# Side-chain swaps in a nanobody against a protein-tyrosine-phosphatase

The target was a protein-tyrosine-phosphatase from Cytophagia.

Target sequence: MINVLFVCYGNICRSPVAEGVFRVLIDEAGLNEQIQADSAGTASFHIGQLPDRRTRENALEHGLTLSHRARRLIGEDLAQFDYFVAMDETNLEAIEKLNYRSTGLYTTDTIFLLREFDPDVSDQPNVPDPYYEGPEVFEEVYQICLRCCRQLLTYLVQQHNLNERKNARVNE

Starting nanobody, numbered sequentially along the chain: QVQLVETGGGLVQPGGSLRLSCTASGFILREYFYTWYRQAPGKQRELVAVISTKIGLTNYTDSVRGRFTISRDNTKNMVYLQMNSLKPEDTAVYYCNVKYSTSWGQGTQVTVSS

Backbone model:
């Protein structure tokens, strides 16, 4: 089982979207028994909450129901997860600091920014935080997560020689 | 502090090729991407190509896709831009950068002229 953790600040606007999108892509590829995903935040303000109402509404417009409840990134996650995917540079730094305390190394081959997987040419390393923004930024977050998570899944399939299979029962 | 040195520019005929090189003297900036930009006289600097440092994914602006190839040599800490099928429109000073760095090198002049 390959365990992937998406990380943002509050775990309500960005990382739950990336987790939700990635879970759909895993299911469509028939990889549910080989890959799983979760998300966490670097802050504790929203622990126990569903994603932001605006985030949930935007995801639902794309047919995605987000049920994840916010939780904090903790030291045990480093032992339980194989890949860490940060929404922005501040989130990445938090993962790297935890990793340093455990291993003496700030980074590994398994700690990424999500936008390292962005197939669109861009000079932006961060997923924008939509919290203080209008609906267009919530849609932008969704679209970034979708295109980056497709490339992330392709990367994991290749790195681990996974066998993709479409779920024929879902299509029926 | 990041130091960036671009080399490999020159004068070529249309249809020709050049290979640009970039050395970045790294320190803790979390170099996620190497990028190539170009700036023609009187125009704004534009993004040309990007490569992720960890996974090697590449991307290009539409005007160079299929003609230019960005690559990295991990053993030499160098980034390259192979430019094939050069056109007069590719004439510019070319810069490499670590994405979101404010440090710029001197650049290297590429001139495509008959």

All structures, and all verdicts on whether a swap strengthened, weakened or preserved binding, came from computation rather than measurement.

## The three CDRs

Trial 1 made the CDR1 swap F33G, and predicted affinity fell sharply. The binder's Phe33 had rested against Glu116 in a target helix, and without it the complex could not be modelled with confidence. Glycine removes the whole side chain and loosens the backbone, so the ring probably supplied important packing or supported the loop.

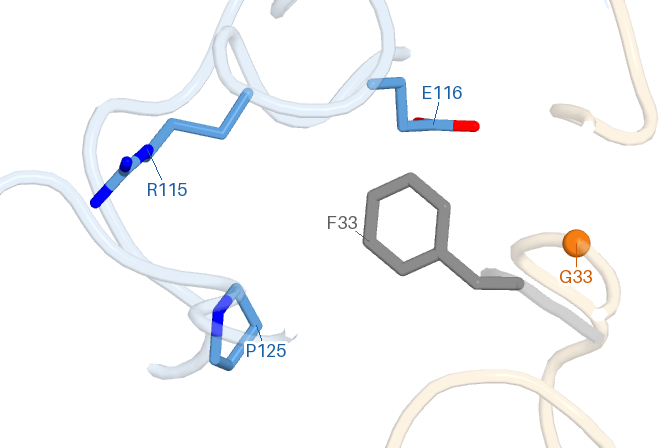
F33G near target Arg115, Glu116 and Pro125, with the old side chain in gray, the new one in orange and target residues in blue. Each close-up shows one of several predicted models, with close polar atoms joined by dashes; the text counts only contacts that most of the models share.

Trial 2 combined L57G in CDR2 with Y100K in CDR3 and was strongly disfavored by the calculation. Leu57 had lain against the target's Phe117, and Tyr100 against its Pro125. No reliable binding arrangement emerged. Both swaps gave up nonpolar contact surfaces, but their effects could not be separated.

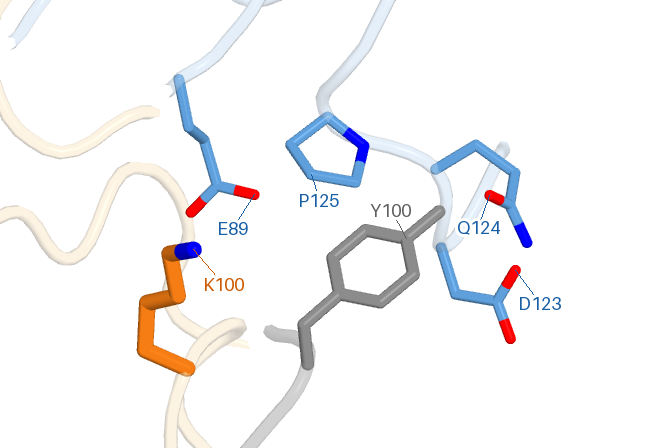
Y100K laid onto the earlier design's pose, with target Glu89, Asp123, Gln124 and Pro125.

In trial 3, R30E in CDR1 together with L57V was predicted to be very harmful. Arg30 had touched the target's Leu92 and formed a salt bridge with its Glu96. The variant's placement was uncertain, but glutamate would bring like charges together, and the shorter valine might not reach the target's Phe117. The starting design remained the running best.

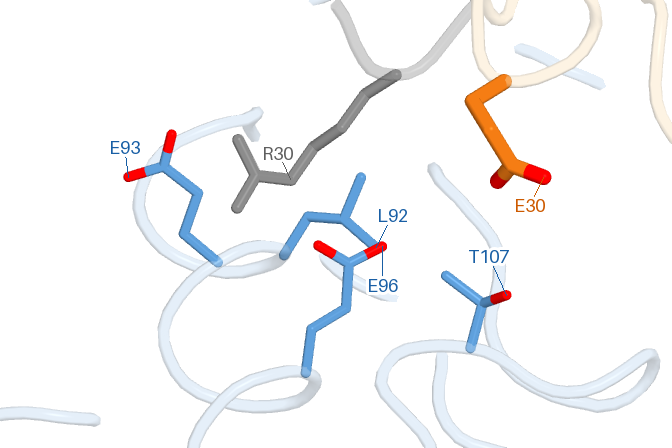
R30E near target Leu92, Glu93 and Glu96.

## CDR2 and the target's acidic loop

Trial 4 introduced N59R in CDR2, and predicted affinity rose greatly. Asn59 had hydrogen-bonded to the backbone of the target's Pro119 and touched Asp120 and Val121. Arginine bonded to the backbone of Asp118 instead and lay along all of Pro119, Asp120 and Val121. The binder's Ser52 also gained a hydrogen bond to the backbone of target Glu116. A long, positively charged hydrogen-bond donor plausibly suited this acidic loop, and the variant became the running best.

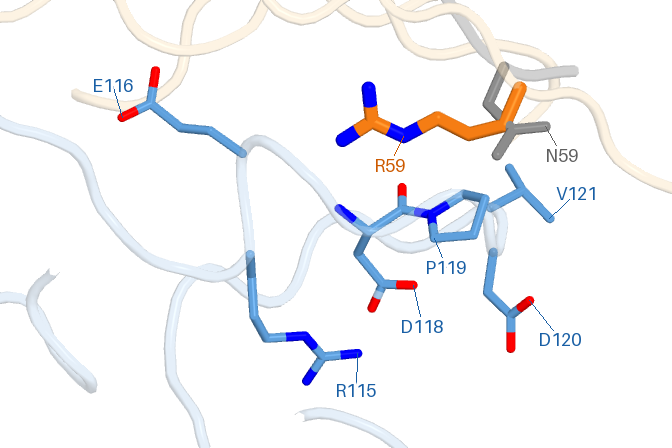
N59R beside target Asp118, Pro119, Asp120 and Val121.

## The strand and its neighboring helices

Trial 5 paired L29K in CDR1 with K99T in CDR3 and was favored by the calculation. Leu29 had made no persistent target contact, whereas lysine grazed the target's Glu89 and Glu93. Thr99 kept the contact with target Pro125 but gave up the salt bridge that Lys99 had by then formed with Glu89. The binder's Tyr100 also lost a hydrogen bond to Glu89, while Arg30, Ser52 and Tyr100 gained packing. Lysine may have complemented the acidic helix, though these mixed changes did not clearly explain the gain. Both swaps were carried forward.

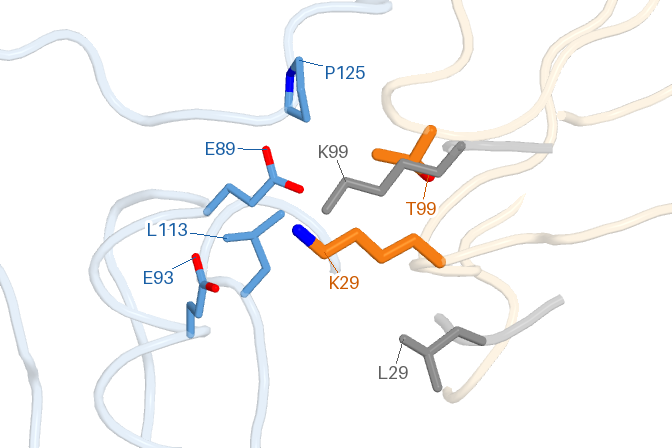
K99T and L29K with target Glu89, Glu93, Leu113 and Pro125.

Trial 6 tested K54I in CDR2 with T99Y, a pair predicted to be harmless but no improvement. Lys54 had hydrogen-bonded to the backbone of the target's Ile111 and touched Asp109 and Phe112; isoleucine retained only Phe112. Tyr99 reached beyond the target's Pro125 to Glu89 and Leu113. Meanwhile, the binder's Arg30 left Leu92 and Glu96 for the Ile111 backbone and a salt bridge with Glu116. Gains and losses may have cancelled, and neither swap was kept.

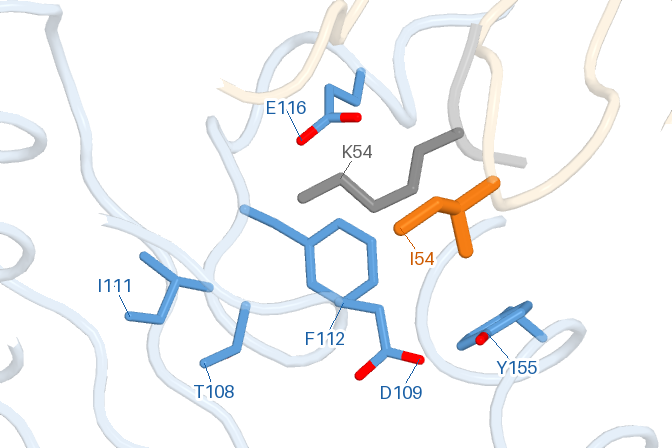
K54I near target Asp109, Ile111 and Phe112.

Predicted affinity decreased steeply in trial 7, which joined F33R to K54I. In the running best, Phe33 had fitted against the target's Leu113, Arg115, Glu116 and Pro125; the variant found no dependable position on the target. Since K54I had been tolerated alongside T99Y, suspicion fell on replacing the ring with a positive charge near the target's Arg115, although that swap was not tested alone.

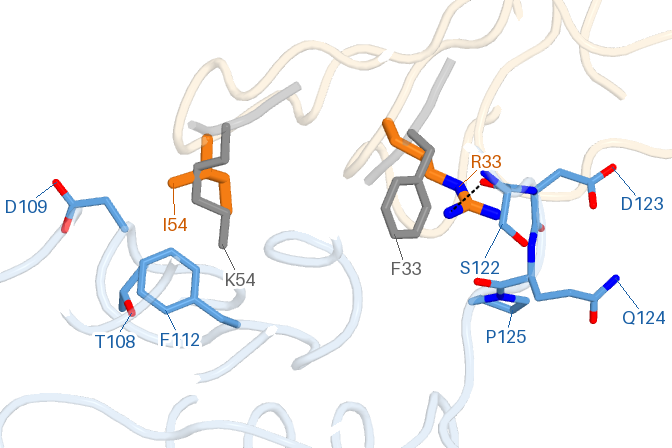
K54I and F33R with target Asp109, Phe112, Asp123 and Pro125.

## Along the loop from Asp118 to Asn126

Trial 8 restored the original residue with R59N and was expected to reduce affinity greatly. Asparagine touched only the target's Pro119, losing the backbone bond to Asp118 and the contacts with Asp120 and Val121. The binder's Ser52 also let go of Glu116, and its framework Tyr37 of Asp123. Arginine therefore appeared to steady the interface beyond its own contacts.

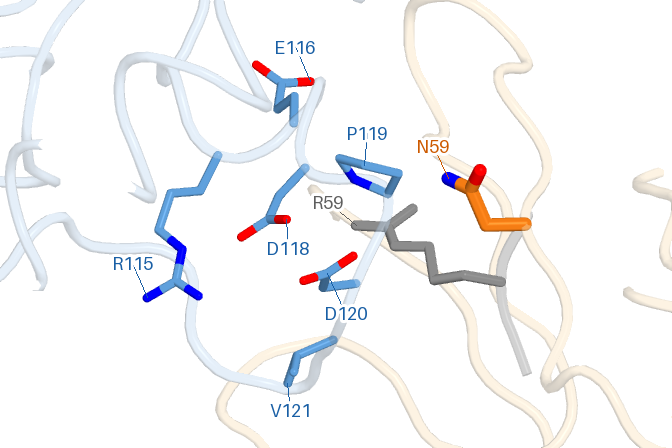
R59N beside target Asp118, Pro119, Asp120 and Val121.

With R30L and Y100S in trial 9, predicted affinity stayed about level. Arg30 had formed salt bridges with the target's Glu89 and Glu96, whereas leucine only brushed Glu89 and Leu92. Tyr100 had spread across the target's Glu89, Leu113, Pro125 and Asn126, hydrogen-bonding to the last; serine made just a hydrogen bond to Glu89. The contacts did not explain why so much could be lost at so little cost. The running best was unchanged.

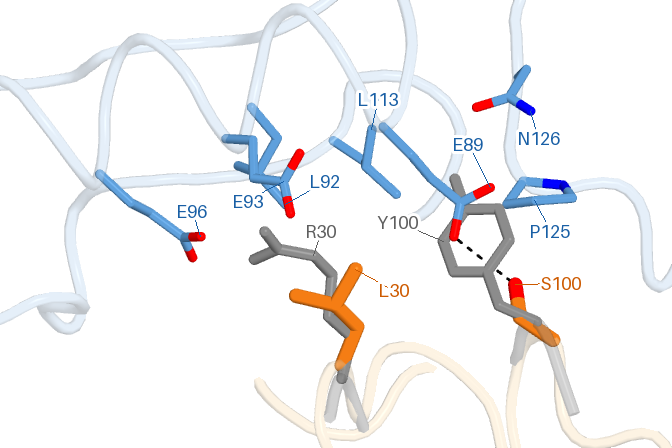
Y100S and R30L with target Glu89, Leu92, Glu96, Pro125 and Asn126.

## The surface around Glu116

The calculation strongly disfavored trial 10, Y32R in CDR1 with S52D in CDR2. Tyr32 had leaned on the target's Leu92 and Glu116, and Ser52 had bonded to the Glu116 backbone. The new complex was too uncertain to read. Aspartate lacks serine's hydroxyl donor and would put a negative charge beside Glu116, a plausible cause, though the arginine could have contributed.

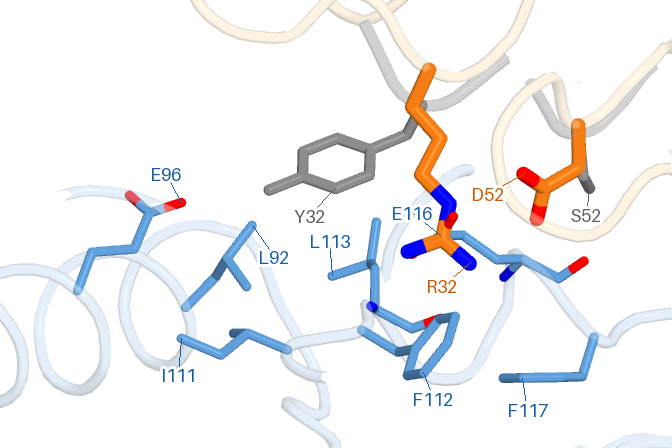
Y32R and S52D laid onto the earlier design's pose, with target Leu92, Leu113 and Glu116.

Trial 11, Y32S with F33W, was predicted to be harmful. Ser32 kept the contact with the target's Glu116 but lost Leu92, while Trp33 kept Leu113, Glu116 and Pro125 but lost Arg115. The binder's Tyr37, Ser52 and Thr61 also shed contacts, suggesting that a smaller side chain next to a bulkier one had shifted the fit.

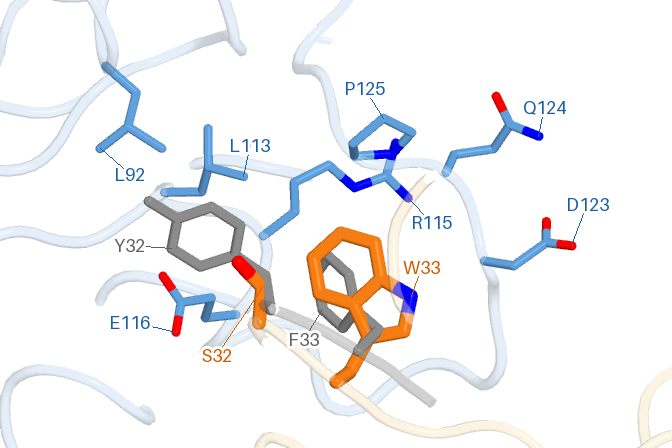
F33W and Y32S with target Leu92, Leu113, Arg115, Glu116 and Pro125.

Y32E and R59W came together in trial 12, and predicted affinity fell far below that of the running best. No trustworthy model of the complex resulted. Glutamate would put an acid where Tyr32 had met the target's Glu116. Tryptophan lacks the charge and flexibility with which Arg59 had followed the loop from Asp118 to Val121. Either could have been responsible.

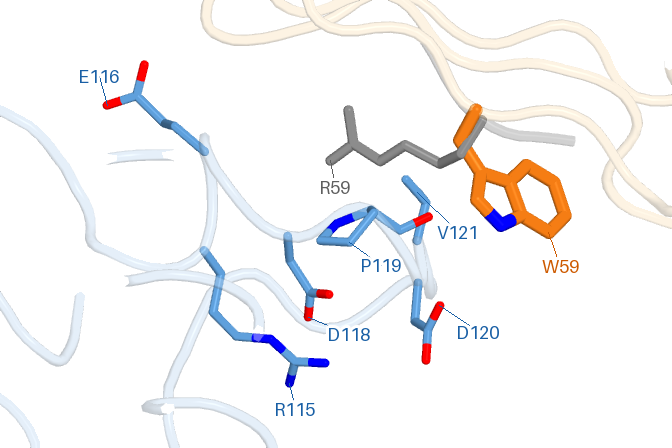
R59W beside target Asp118, Pro119, Asp120 and Val121.

Trial 13 combined F33Y with I55P in CDR2 and was expected to reduce affinity. Of the target residues that Phe33 had touched, tyrosine kept only Pro125. Ile55 had nestled among the target's Phe112, Phe117 and Tyr155; proline exchanged Phe112 for Glu116. The binder's Tyr100 also moved its hydrogen bond from Asn126 to Glu89. The added hydroxyl may have fitted poorly, or proline may have constrained CDR2 and covered the aromatic patch less well.

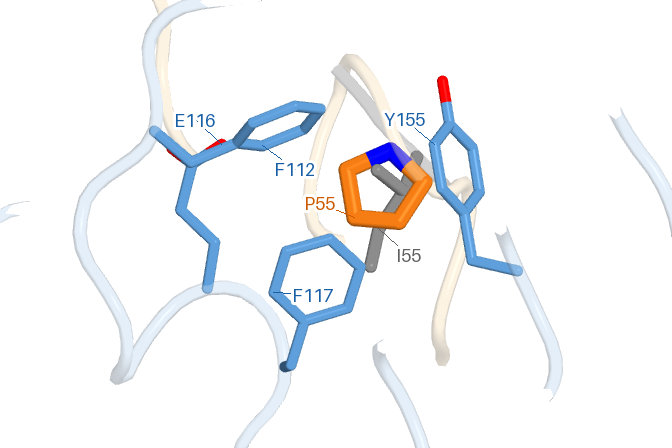
I55P among target Phe112, Glu116, Phe117 and Tyr155.

Predicted affinity increased in trial 14, with Y32Q and Y100S. Gln32 stayed against the target's Glu116 and contacted Leu113 in place of Leu92. Ser100 again traded tyrosine's broad contacts for a hydrogen bond to target Glu89. Glutamine, uncharged and longer than serine, may have suited the border between an acid and a leucine. Y100S had appeared in a neutral pair before, but neither swap was isolated. Both entered the running best.

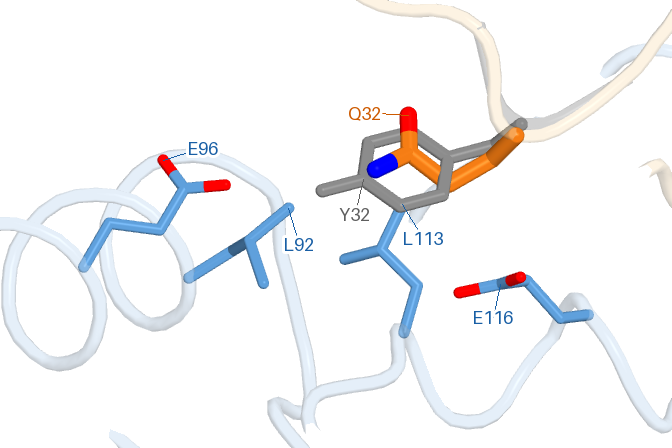
Y32Q with target Leu92, Leu113 and Glu116.

Trial 15 made two CDR2 swaps, V50I and S52F, and was predicted to be very harmful. Val50 had skimmed the target's Val121 and Ser122, and isoleucine touched Ser122 and Asp123 just as lightly. Phe52 still met the target's Glu116 but could not reproduce serine's bond to its backbone. The binder's Phe33 lost Arg115 and Glu116 and gained Asp123, suggesting that the added bulk had displaced it.

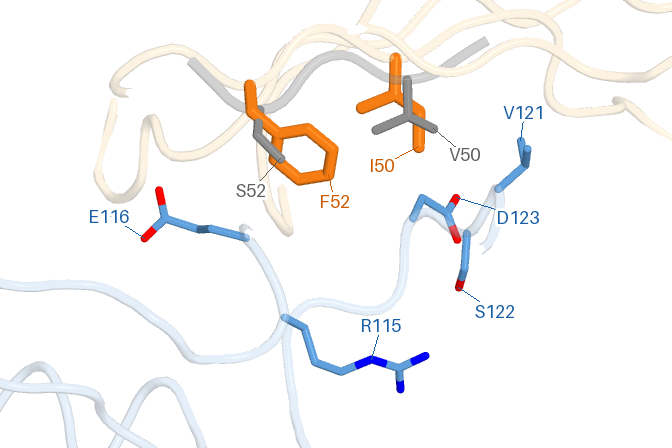
S52F and V50I with target Glu116, Val121, Ser122 and Asp123.

In trial 16, F33G with R59N, predicted affinity dropped sharply. Gly33 kept none of the ring's contacts with the target's Arg115, Glu116 and Pro125. Asn59 bonded to the backbone of Pro119 rather than Asp118 and otherwise touched only Val121, while the binder's Ser52 again lost Glu116. Each swap had already been strongly disfavored alone, so both probably contributed.

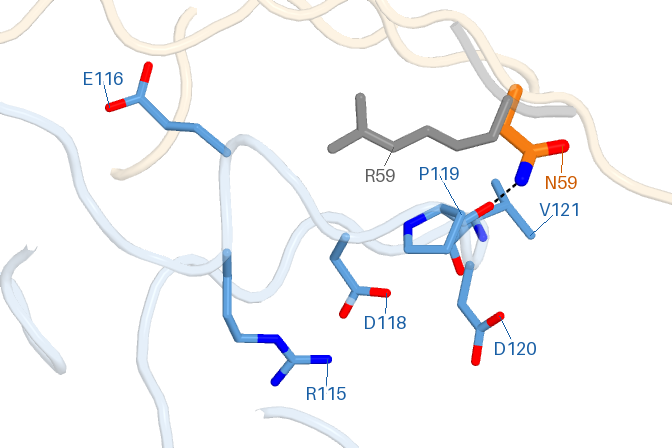
R59N beside target Asp118, Pro119, Asp120 and Val121.

## The whole interface

The best design came from trial 14 and carried L29K, Y32Q, N59R, K99T and Y100S. Its interface was modelled with confidence, and its predicted affinity was far above that of the starting nanobody.

Final sequence: QVQLVETGGGLVQPGGSLRLSCTASGFIKREQFYTWYRQAPGKQRELVAVISTKIGLTRYTDSVRGRFTISRDNTKNMVYLQMNSLKPEDTAVYYCNVTSSTSWGQGTQVTVSS

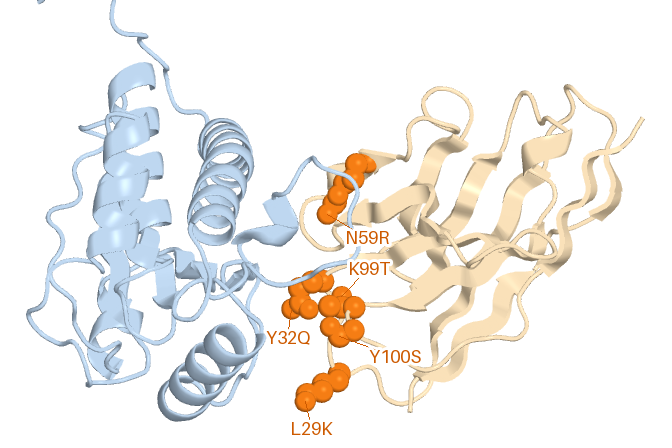
The final complex, with the target in pale blue, the binder in pale orange and side chains that differ from the start as orange spheres.

The predictions most clearly favored two binder residues: arginine at 59, following the target's acidic loop and bonding to the Asp118 backbone, and phenylalanine at 33, against Arg115, Glu116 and Pro125. Evidence from paired swaps also favored a small hydroxyl side chain at 52 for the Glu116 backbone, and aliphatic residues at 55 and 57 for the aromatic patch around Phe117. Framework Tyr37, Leu47 and Thr61, never varied, supported the target's Val121 to Asp123.

Neutral glutamine at binder position 32 with serine at 100 was favored, as was lysine at 29 with threonine at 99. Arg30 and Lys54 made polar contacts in the best design, yet each could be replaced by a nonpolar residue in one pairing without predicted loss.

The calculations argued against removing the ring at 33 or returning to asparagine at 59. Less directly, they discouraged other replacements at those positions, bulk at 52, proline at 55, shortening residue 57, and acids at 30, 32 or 52, which faced the target's own glutamates.